Minibinder designs against a Pasteurella STAS-like domain-containing protein

The starting design was an 87-residue helical minibinder that lay against its target, a STAS-like domain-containing protein from Pasteurella, through its first two helices.

Starting design: QSLRERMMEMAEVMMKKMREVGIPFSKRFFELQEEFENIFERYLEEKESGEDVDEEEIEREFEKAFEEFLREYERVIEEMERRKRKR

Target, possibly one domain of the protein: METVKILEILGDSPMARSQAKTIAKILPHQGNIQVDFKDVQIVGQGFADQLFRVFKNEHPNVNLIPINMSEDVEFMVRHVGGI

Computed backbone of the complex, before any changes:
């Protein structure tokens, strides 16, 4: 199972859809992928929507598994329907 | 306090207020949050390119978007309170 560490790639506050597209370029397009939000303080609505809804709809065989989310990150991911 | 730090503080306030509402919401609310995020994206792109960033203009845009967000937040809260009274 592959793990992507958001802090190492984007820092602690990915806000924009383009930052999610940067992550999407390096993700496998199938299988279970852990998305590690350790030490990420906040994410934007656009980031979360692009990663957890748009990318998932484009690649239906991917299962993104967010881990280590703060309350604020979890709120936004749930807001866009990611869990 | 840097412009980036001020923008992150505004984003945290927006997140906290969205959490307090707990739900949905108007399309206008999401559109205003997306507008704020698009301004943030432009700031990041200009800083990455090494261009001179007009931080006063960026700050005015952030403050305007934030004020519009707060007005919509208050409208939603007033509407929710009115609906509770009708029940």
């Amino acid at each position: 199972m592959e793990t992507v560490k958001i802090l190492e790639i984007l820092g602690d506050s990915p806000m924009a859809r383009s930052q999610a597209k940067t992550i999407a370029k390096i993700l496998p397009h199938q299988g279970n992928i852990q998305v590690d939000f350790k030490d990420v303080q906040i994410v934007g609505q656009g980031f979360a929507d692009q990663l957890f809804r748009v990318f998932k709809n484009e690649h239906p065989n991917v299962n993104l598994i967010p881990i280590n989310m703060s309350e604020d990150v979890e709120f936004m991911v749930r807001h866009v329907g990611g869990i | 306090q840097s412009l980036r730090e001020r923008m992150m503080e505004m984003a945290e306030v927006m997140m906290k207020k969205m959490r307090e509402v707990g739900i949905p919401f108007s399309k206008r609310f999401f559109e205003l949050q997306e507008e704020f995020e698009n301004i943030f994206e432009r700031y990041l792109e200009e800083k990455e390119s090494g261009e001179d960033v007009d931080e006063e203009e960026i700050e005015r845009e952030f403050e305007k978007a934030f004020e519009e967000f707060l007005r919509e937040y208050e409208r939603v809260i007033e509407e929710m309170e009115r609906r509770k009274r009708k029940r």

All structures were computed, and every verdict on binding is a prediction from a modeled interface, not a measurement. Below, residues are the binder's unless marked as the target's.

Helix 1 rested on target D72, F75 and M76 and reached target S13. Helix 2 ran past target M15 to S18, G44 to G46, and H79. Each mutant was made from, and compared with, the best design so far, the incumbent.

1. The first entry was A11G/E37M. In helix 1, A11 had grazed target M15 and I42. In helix 2, E37 had packed against target M15, G44 and Q45 and hydrogen-bonded to the backbone of target Q45 and G46. Predicted verdict: impaired binder. The mutant could not be placed reliably. Methionine cannot replace those hydrogen bonds, and glycine tends to loosen helices, so either might have contributed.

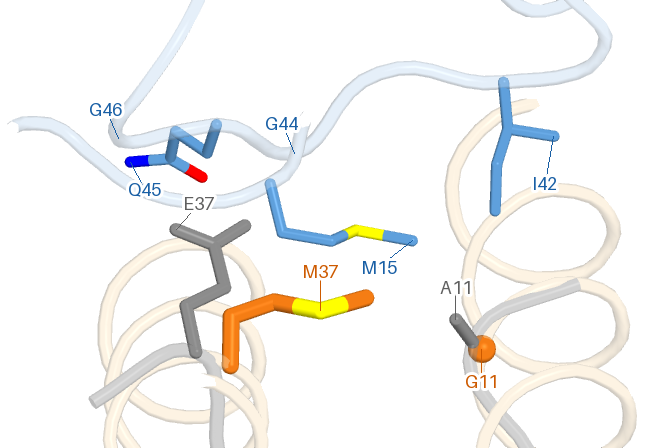
A11G/E37M beside target M15, I42, G44, Q45 and G46, with old side chains gray, new ones orange and target residues blue. These views use one predicted model apiece and draw its polar contacts as dashes; the description keeps to bonds found in a majority of the models.

2. Here Q33M was examined, in helix 2, where glutamine had brushed target Q45 and M76. Predicted binding was essentially unaffected. Methionine only skimmed target M15, so one marginal contact seemed as good as another.

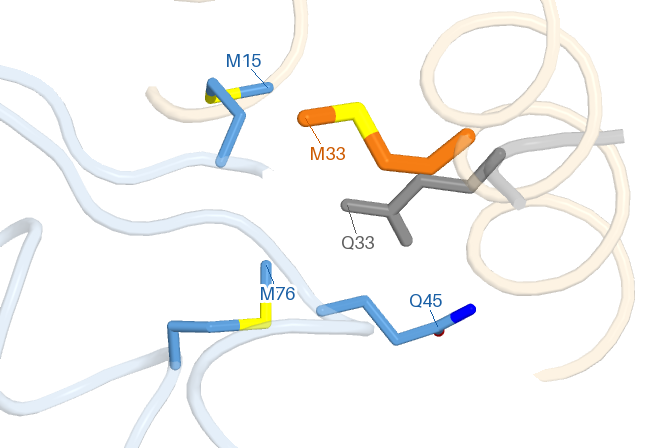
Q33M with target M15, Q45 and M76.

3. E37M alone removed the glutamate that bonded to the backbone of target Q45 and G46. Computed affinity turned out lower, with no dependable pose. This replacement therefore did harm even without A11G, probably because the backbone NH groups there needed a strong hydrogen-bond acceptor.

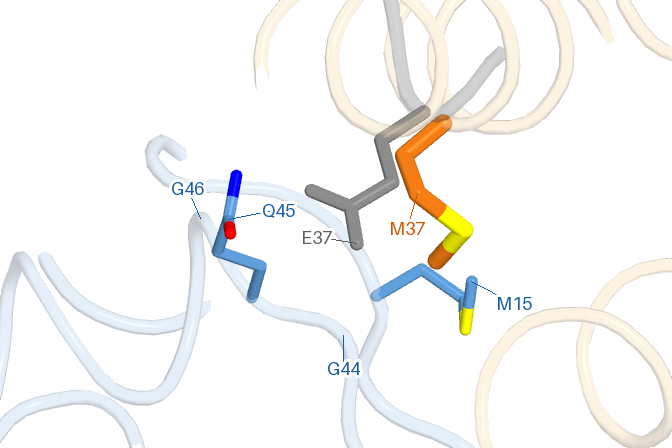
E37M laid onto the earlier design's pose, with target M15, G44, Q45 and G46.

4. Next came Q33M/E41R, both in helix 2. Q33 had made only glancing contacts, while E41 had packed on target A16 and hydrogen-bonded to target S18. Predicted verdict: impaired binder. Its placement was uncertain. Since Q33M alone had been neutral, suspicion fell on the arginine, a long positive side chain near target R17.

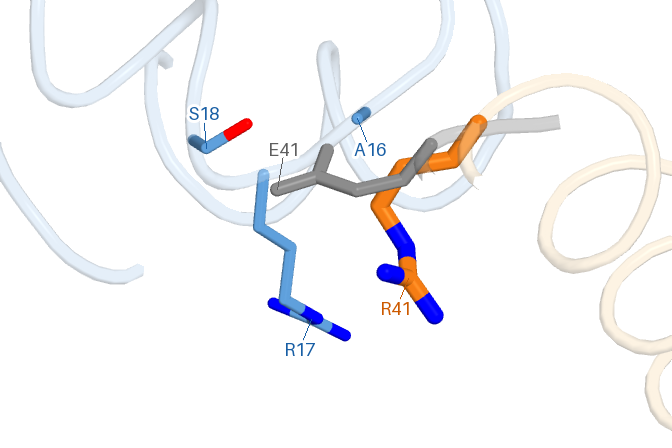
E41R with target A16, R17 and S18.

5. R19Q/E41V altered both contacting helices. R19, in helix 1, had formed salt bridges with target E71 and D72 and leaned on target F75; E41 had held target A16 and S18. Modeled binding was about unchanged. Q19 hydrogen-bonded to target D72 and still met target F75, while V41 packed on target A16 and Q19. F30 lost some contacts, but a new salt bridge from K16 to target D72 may have compensated.

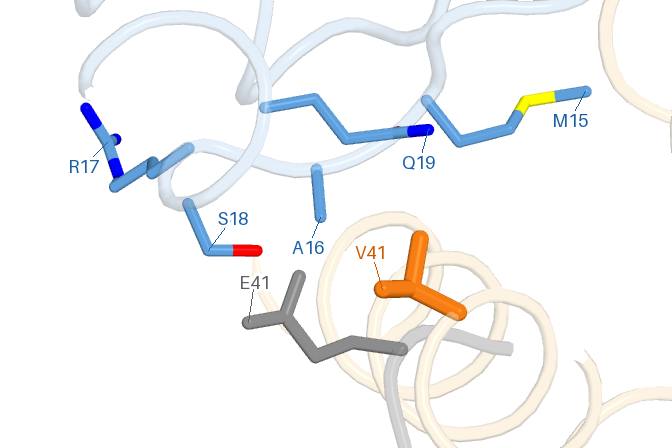
E41V with target M15, A16, R17, S18 and Q19.

6. In A11D/L44Y, the old alanine had grazed target M15 and I42, and the leucine, in helix 2, target Q19. Expected affinity turned out much lower, and no reliable complex emerged. A charge beside hydrophobic target residues was a plausible cause, as was the tyrosine's bulk.

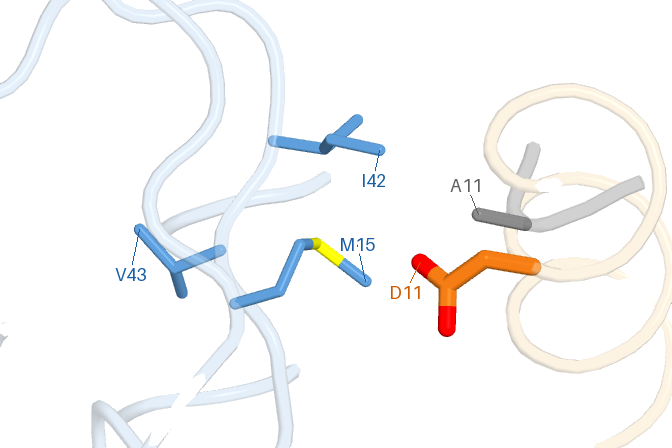
A11D with target M15, I42 and V43.

7. The M8E entry replaced a helix 1 methionine that had packed on target S13. Predicted verdict: greatly improved binder, and the new incumbent. E8 kept that packing, E12 gained a hydrogen bond to target S13, and R19 packed on target E71. However, both glutamates sat near the like-charged target D12, and M18 and E37 lost some packing. The contacts did not readily explain so large a gain.

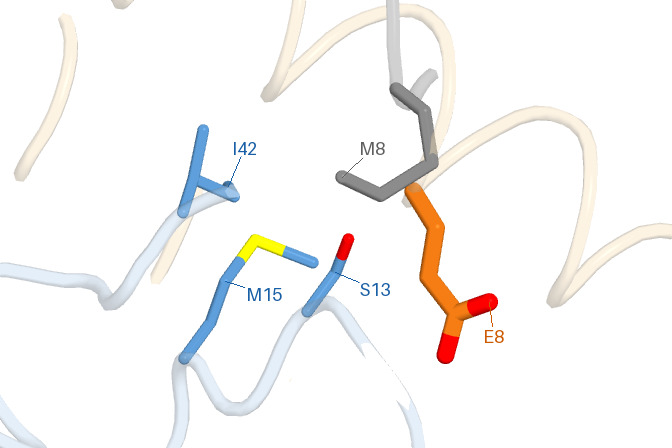
M8E with target S13, M15 and I42.

8. Here A11L/F30Y was examined. A11 now packed on target M15. F30, in helix 2, lay against target Q45, F75, M76 and H79, with a backbone hydrogen bond to target Q45. Predicted binding was sharply diminished. L11 reached target I42 as well, but Y30 lost target F75 and M76, and E8 and E12 left target S13. Added bulk at either position may have shifted the binder.

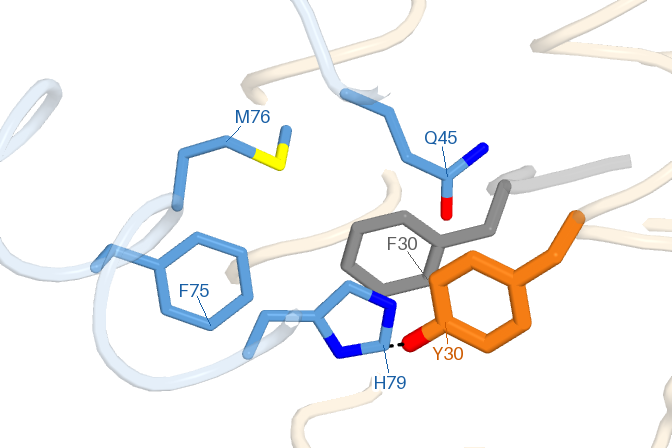
F30Y with target Q45, F75, M76 and H79.

9. S26V changed a helix 2 serine with no lasting target contact. Computed affinity turned out much lower. V26 packed on target F75 while F30 lost hold of it. That exchange may have been a poor one in this design, though valine also suits helices poorly.

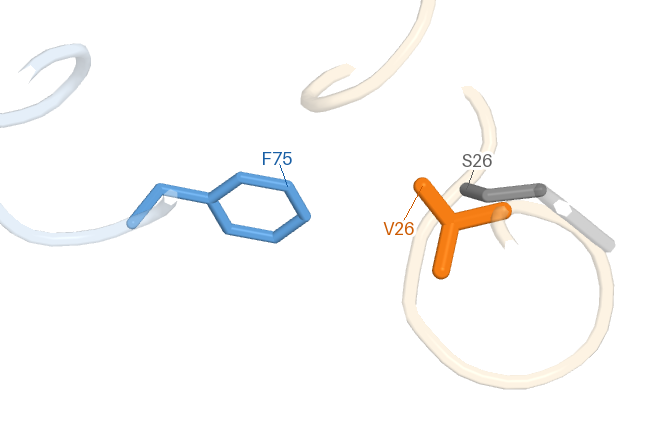
S26V with target F75.

10. The next entry was Q33Y/F40Y, both in helix 2. Q33 had brushed target G44, Q45 and M76, and F40 had packed on target M15 and A16. Predicted verdict: impaired binder. Y33 packed on target Q45 and M76, and Y40 kept the old partners, so the contacts left the decline unexplained.

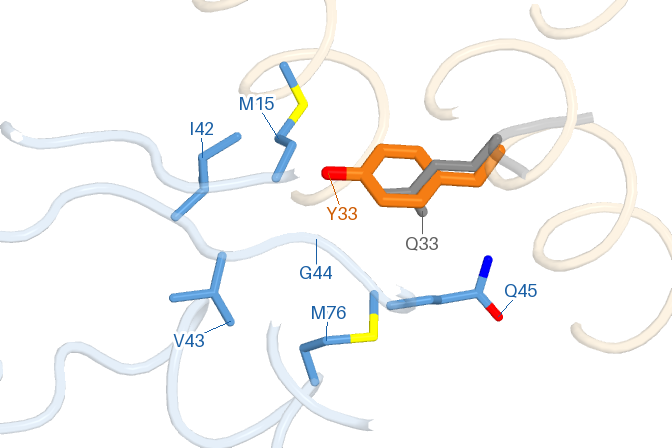
Q33Y with target M15, I42, G44, Q45 and M76.

11. M15R/E41K introduced two positive charges. M15, in helix 1, had nestled among target I42, D72, F75 and M76; E41 had packed on target A16 and hydrogen-bonded to target R17 and S18. Modeled binding was severely diminished, with no trustworthy pose. Arginine probably suited the largely hydrophobic site badly, and lysine may have been repelled by target R17, but the effects were not separated.

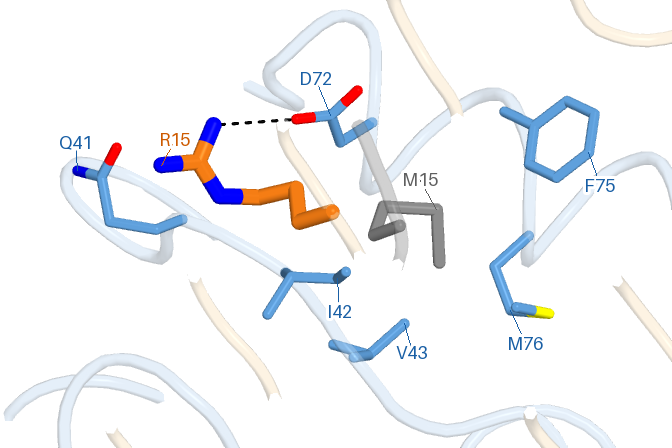
M15R with target I42, D72, F75 and M76.

12. F40Y/E45L changed the ring lying on target M15 and A16, along with a helix 2 glutamate that had no steady partner. Predicted affinity turned out higher, and this mutant became the incumbent. Y40 packed as before and L45 grazed target S18. R4 gained a hydrogen bond to the backbone of target L10, and E37 regained target M15. A small reseating may have helped, though neither replacement was tested alone.

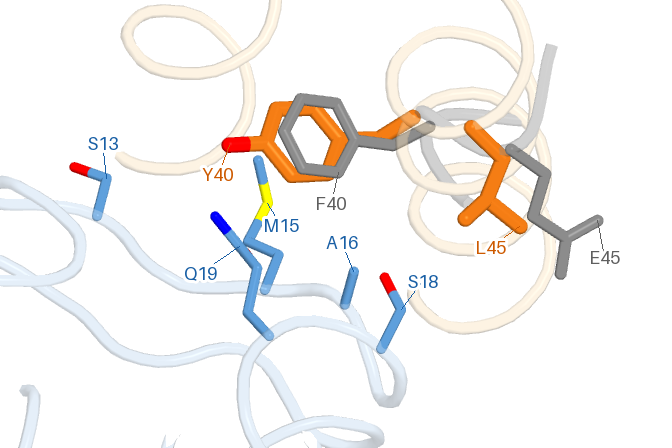
F40Y/E45L with target S13, M15, A16, S18 and Q19.

13. In the F30M/Y73F entry, F30 had packed on target Q45, F75, M76 and H79, whereas Y73, in helix 3, had no regular target contact. Predicted verdict: impaired binder. M30 kept only the backbone hydrogen bond to target Q45, and F25 took over target F75, M76 and H79. F73 stayed clear of the target. Losing the ring at 30 seemed the likelier cause.

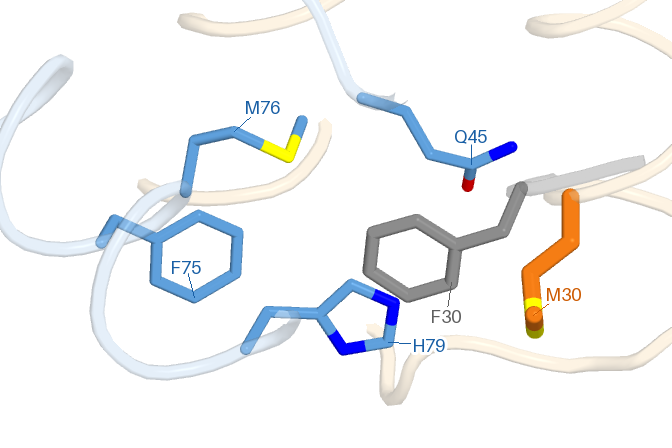
F30M with target Q45, F75, M76 and H79.

14. Here S26V was examined on the newer incumbent, where the serine still had no steady partner. Predicted binding was diminished. Valine made no lasting contact either, so competition for target F75 could not be a general explanation, and the contacts offered no other.

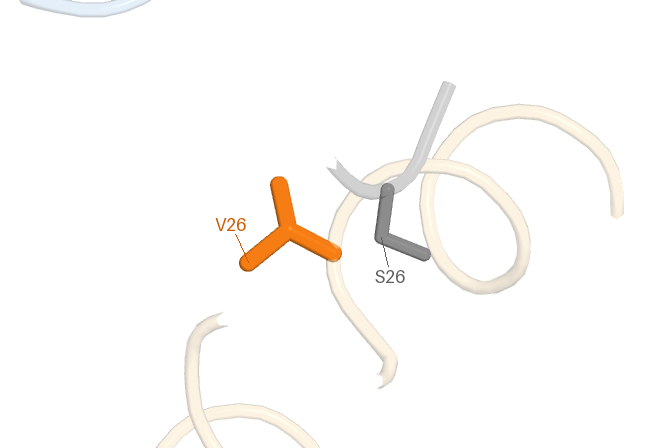
S26V, with no target residue close enough to draw.

15. E12R/I23D paired a helix 1 replacement with one in a loop. E12 had hydrogen-bonded to target S13 and packed on target I42, near target D12; I23 had no steady contact. Computed affinity turned out higher, making this the incumbent. R12 kept those contacts, added target Q41 and formed a salt bridge with target D12, while D23 stayed off the interface. The charge reversal probably helped, although it was not isolated.

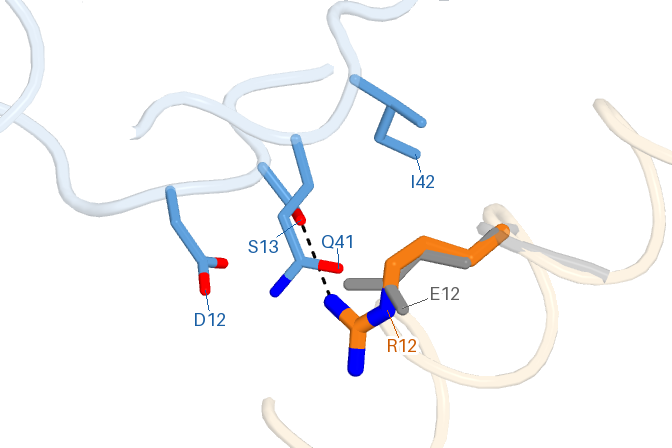
E12R with target D12, S13, Q41 and I42.

16. The S26V/K84G entry changed residues in helices 2 and 3, neither in steady contact with the target. Predicted verdict: equivalent binder. V26 skimmed target F75 and H79, and G84 engaged nothing. M18 gained target F75, while M15 lost target M76 and K16 its salt bridge to target D72. These shifts may have canceled out.

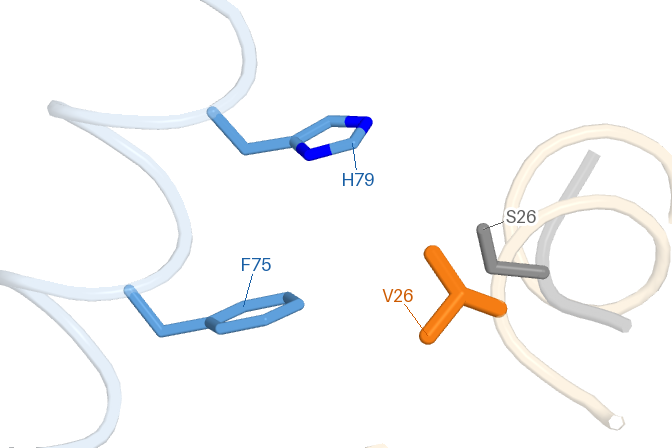
S26V with target F75 and H79.

17. Here R19Q/Y40V was examined. R19 had bridged to target E71 and D72 and packed on target F75; Y40 had covered target M15 and A16. Modeled binding was diminished. Q19 kept target F75 and hydrogen-bonded to target D72, but V40 reached only target M15. R19Q had been tolerated alongside E41V, which pointed tentatively to the missing ring.

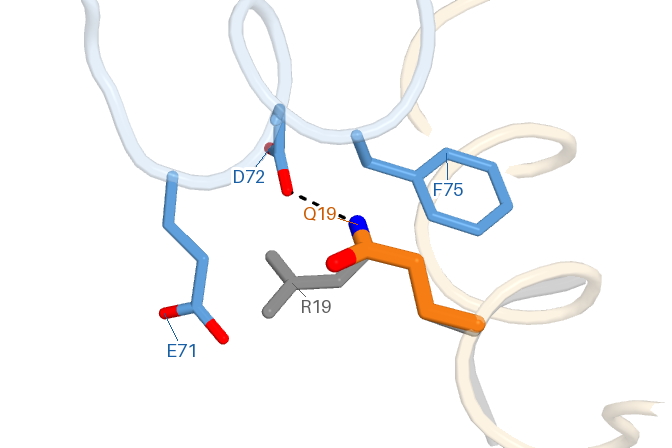
R19Q with target E71, D72 and F75.

18. S26V/E67R replaced the serine and a helix 3 glutamate, both without lasting target contacts. Expected affinity turned out about unchanged. R67 stayed off the target, V26 brushed target F75 and H79, and the surrounding contacts shifted much as in mutant 16. The effect of V26 appeared to depend on the rest of the sequence.

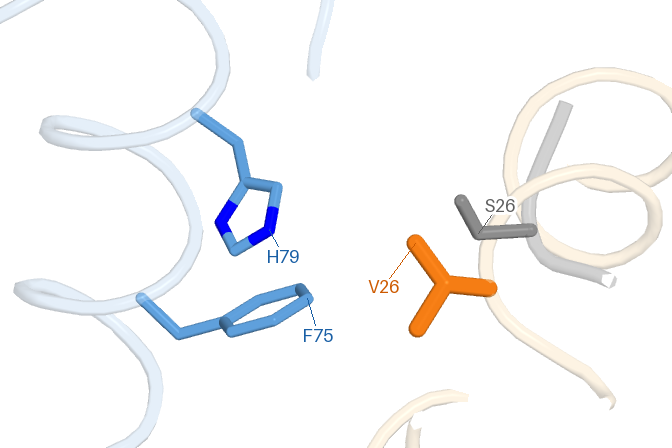
S26V with target F75 and H79.

The best design was mutant 15, carrying M8E, E12R, I23D, F40Y and E45L. It was predicted to bind far better than the starting design, with a confidently modeled interface.

Final design: QSLRERMEEMARVMMKKMREVGDPFSKRFFELQEEFENIYERYLLEKESGEDVDEEEIEREFEKAFEEFLREYERVIEEMERRKRKR

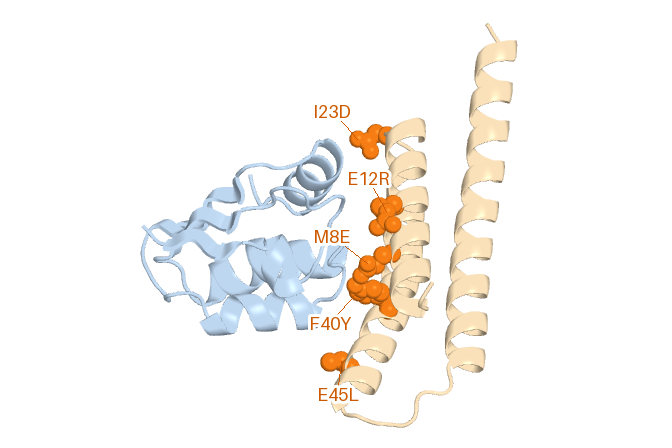
The final complex, with the target pale blue, the binder pale orange and side chains that differ from the start as orange spheres.

The predictions favored a hydrophobic center: methionine at 15 and phenylalanine at 30 against target F75 and M76, a small residue at 11, and an aromatic ring at 40 over target M15 and A16. Beside these, glutamate at 37 bonded to the backbone of target Q45 and G46. Arginine at 12 faced target D12, and K16 and R19 met the acidic patch of target E71 and D72, though glutamine at 19 was tolerated in one pairing. Glutamate at 8 gave the largest predicted step, for unclear reasons. Position 41 suited glutamate or, in that same pairing, valine, and leucine at 45 accompanied a gain.

The predictions disfavored methionine at 37, and valine at 26 never brought an improvement. On the weaker evidence of paired replacements, they also argued against positive charge at 15 or 41, bulk or charge at 11, tyrosine at 33, and replacing the phenylalanine at 30.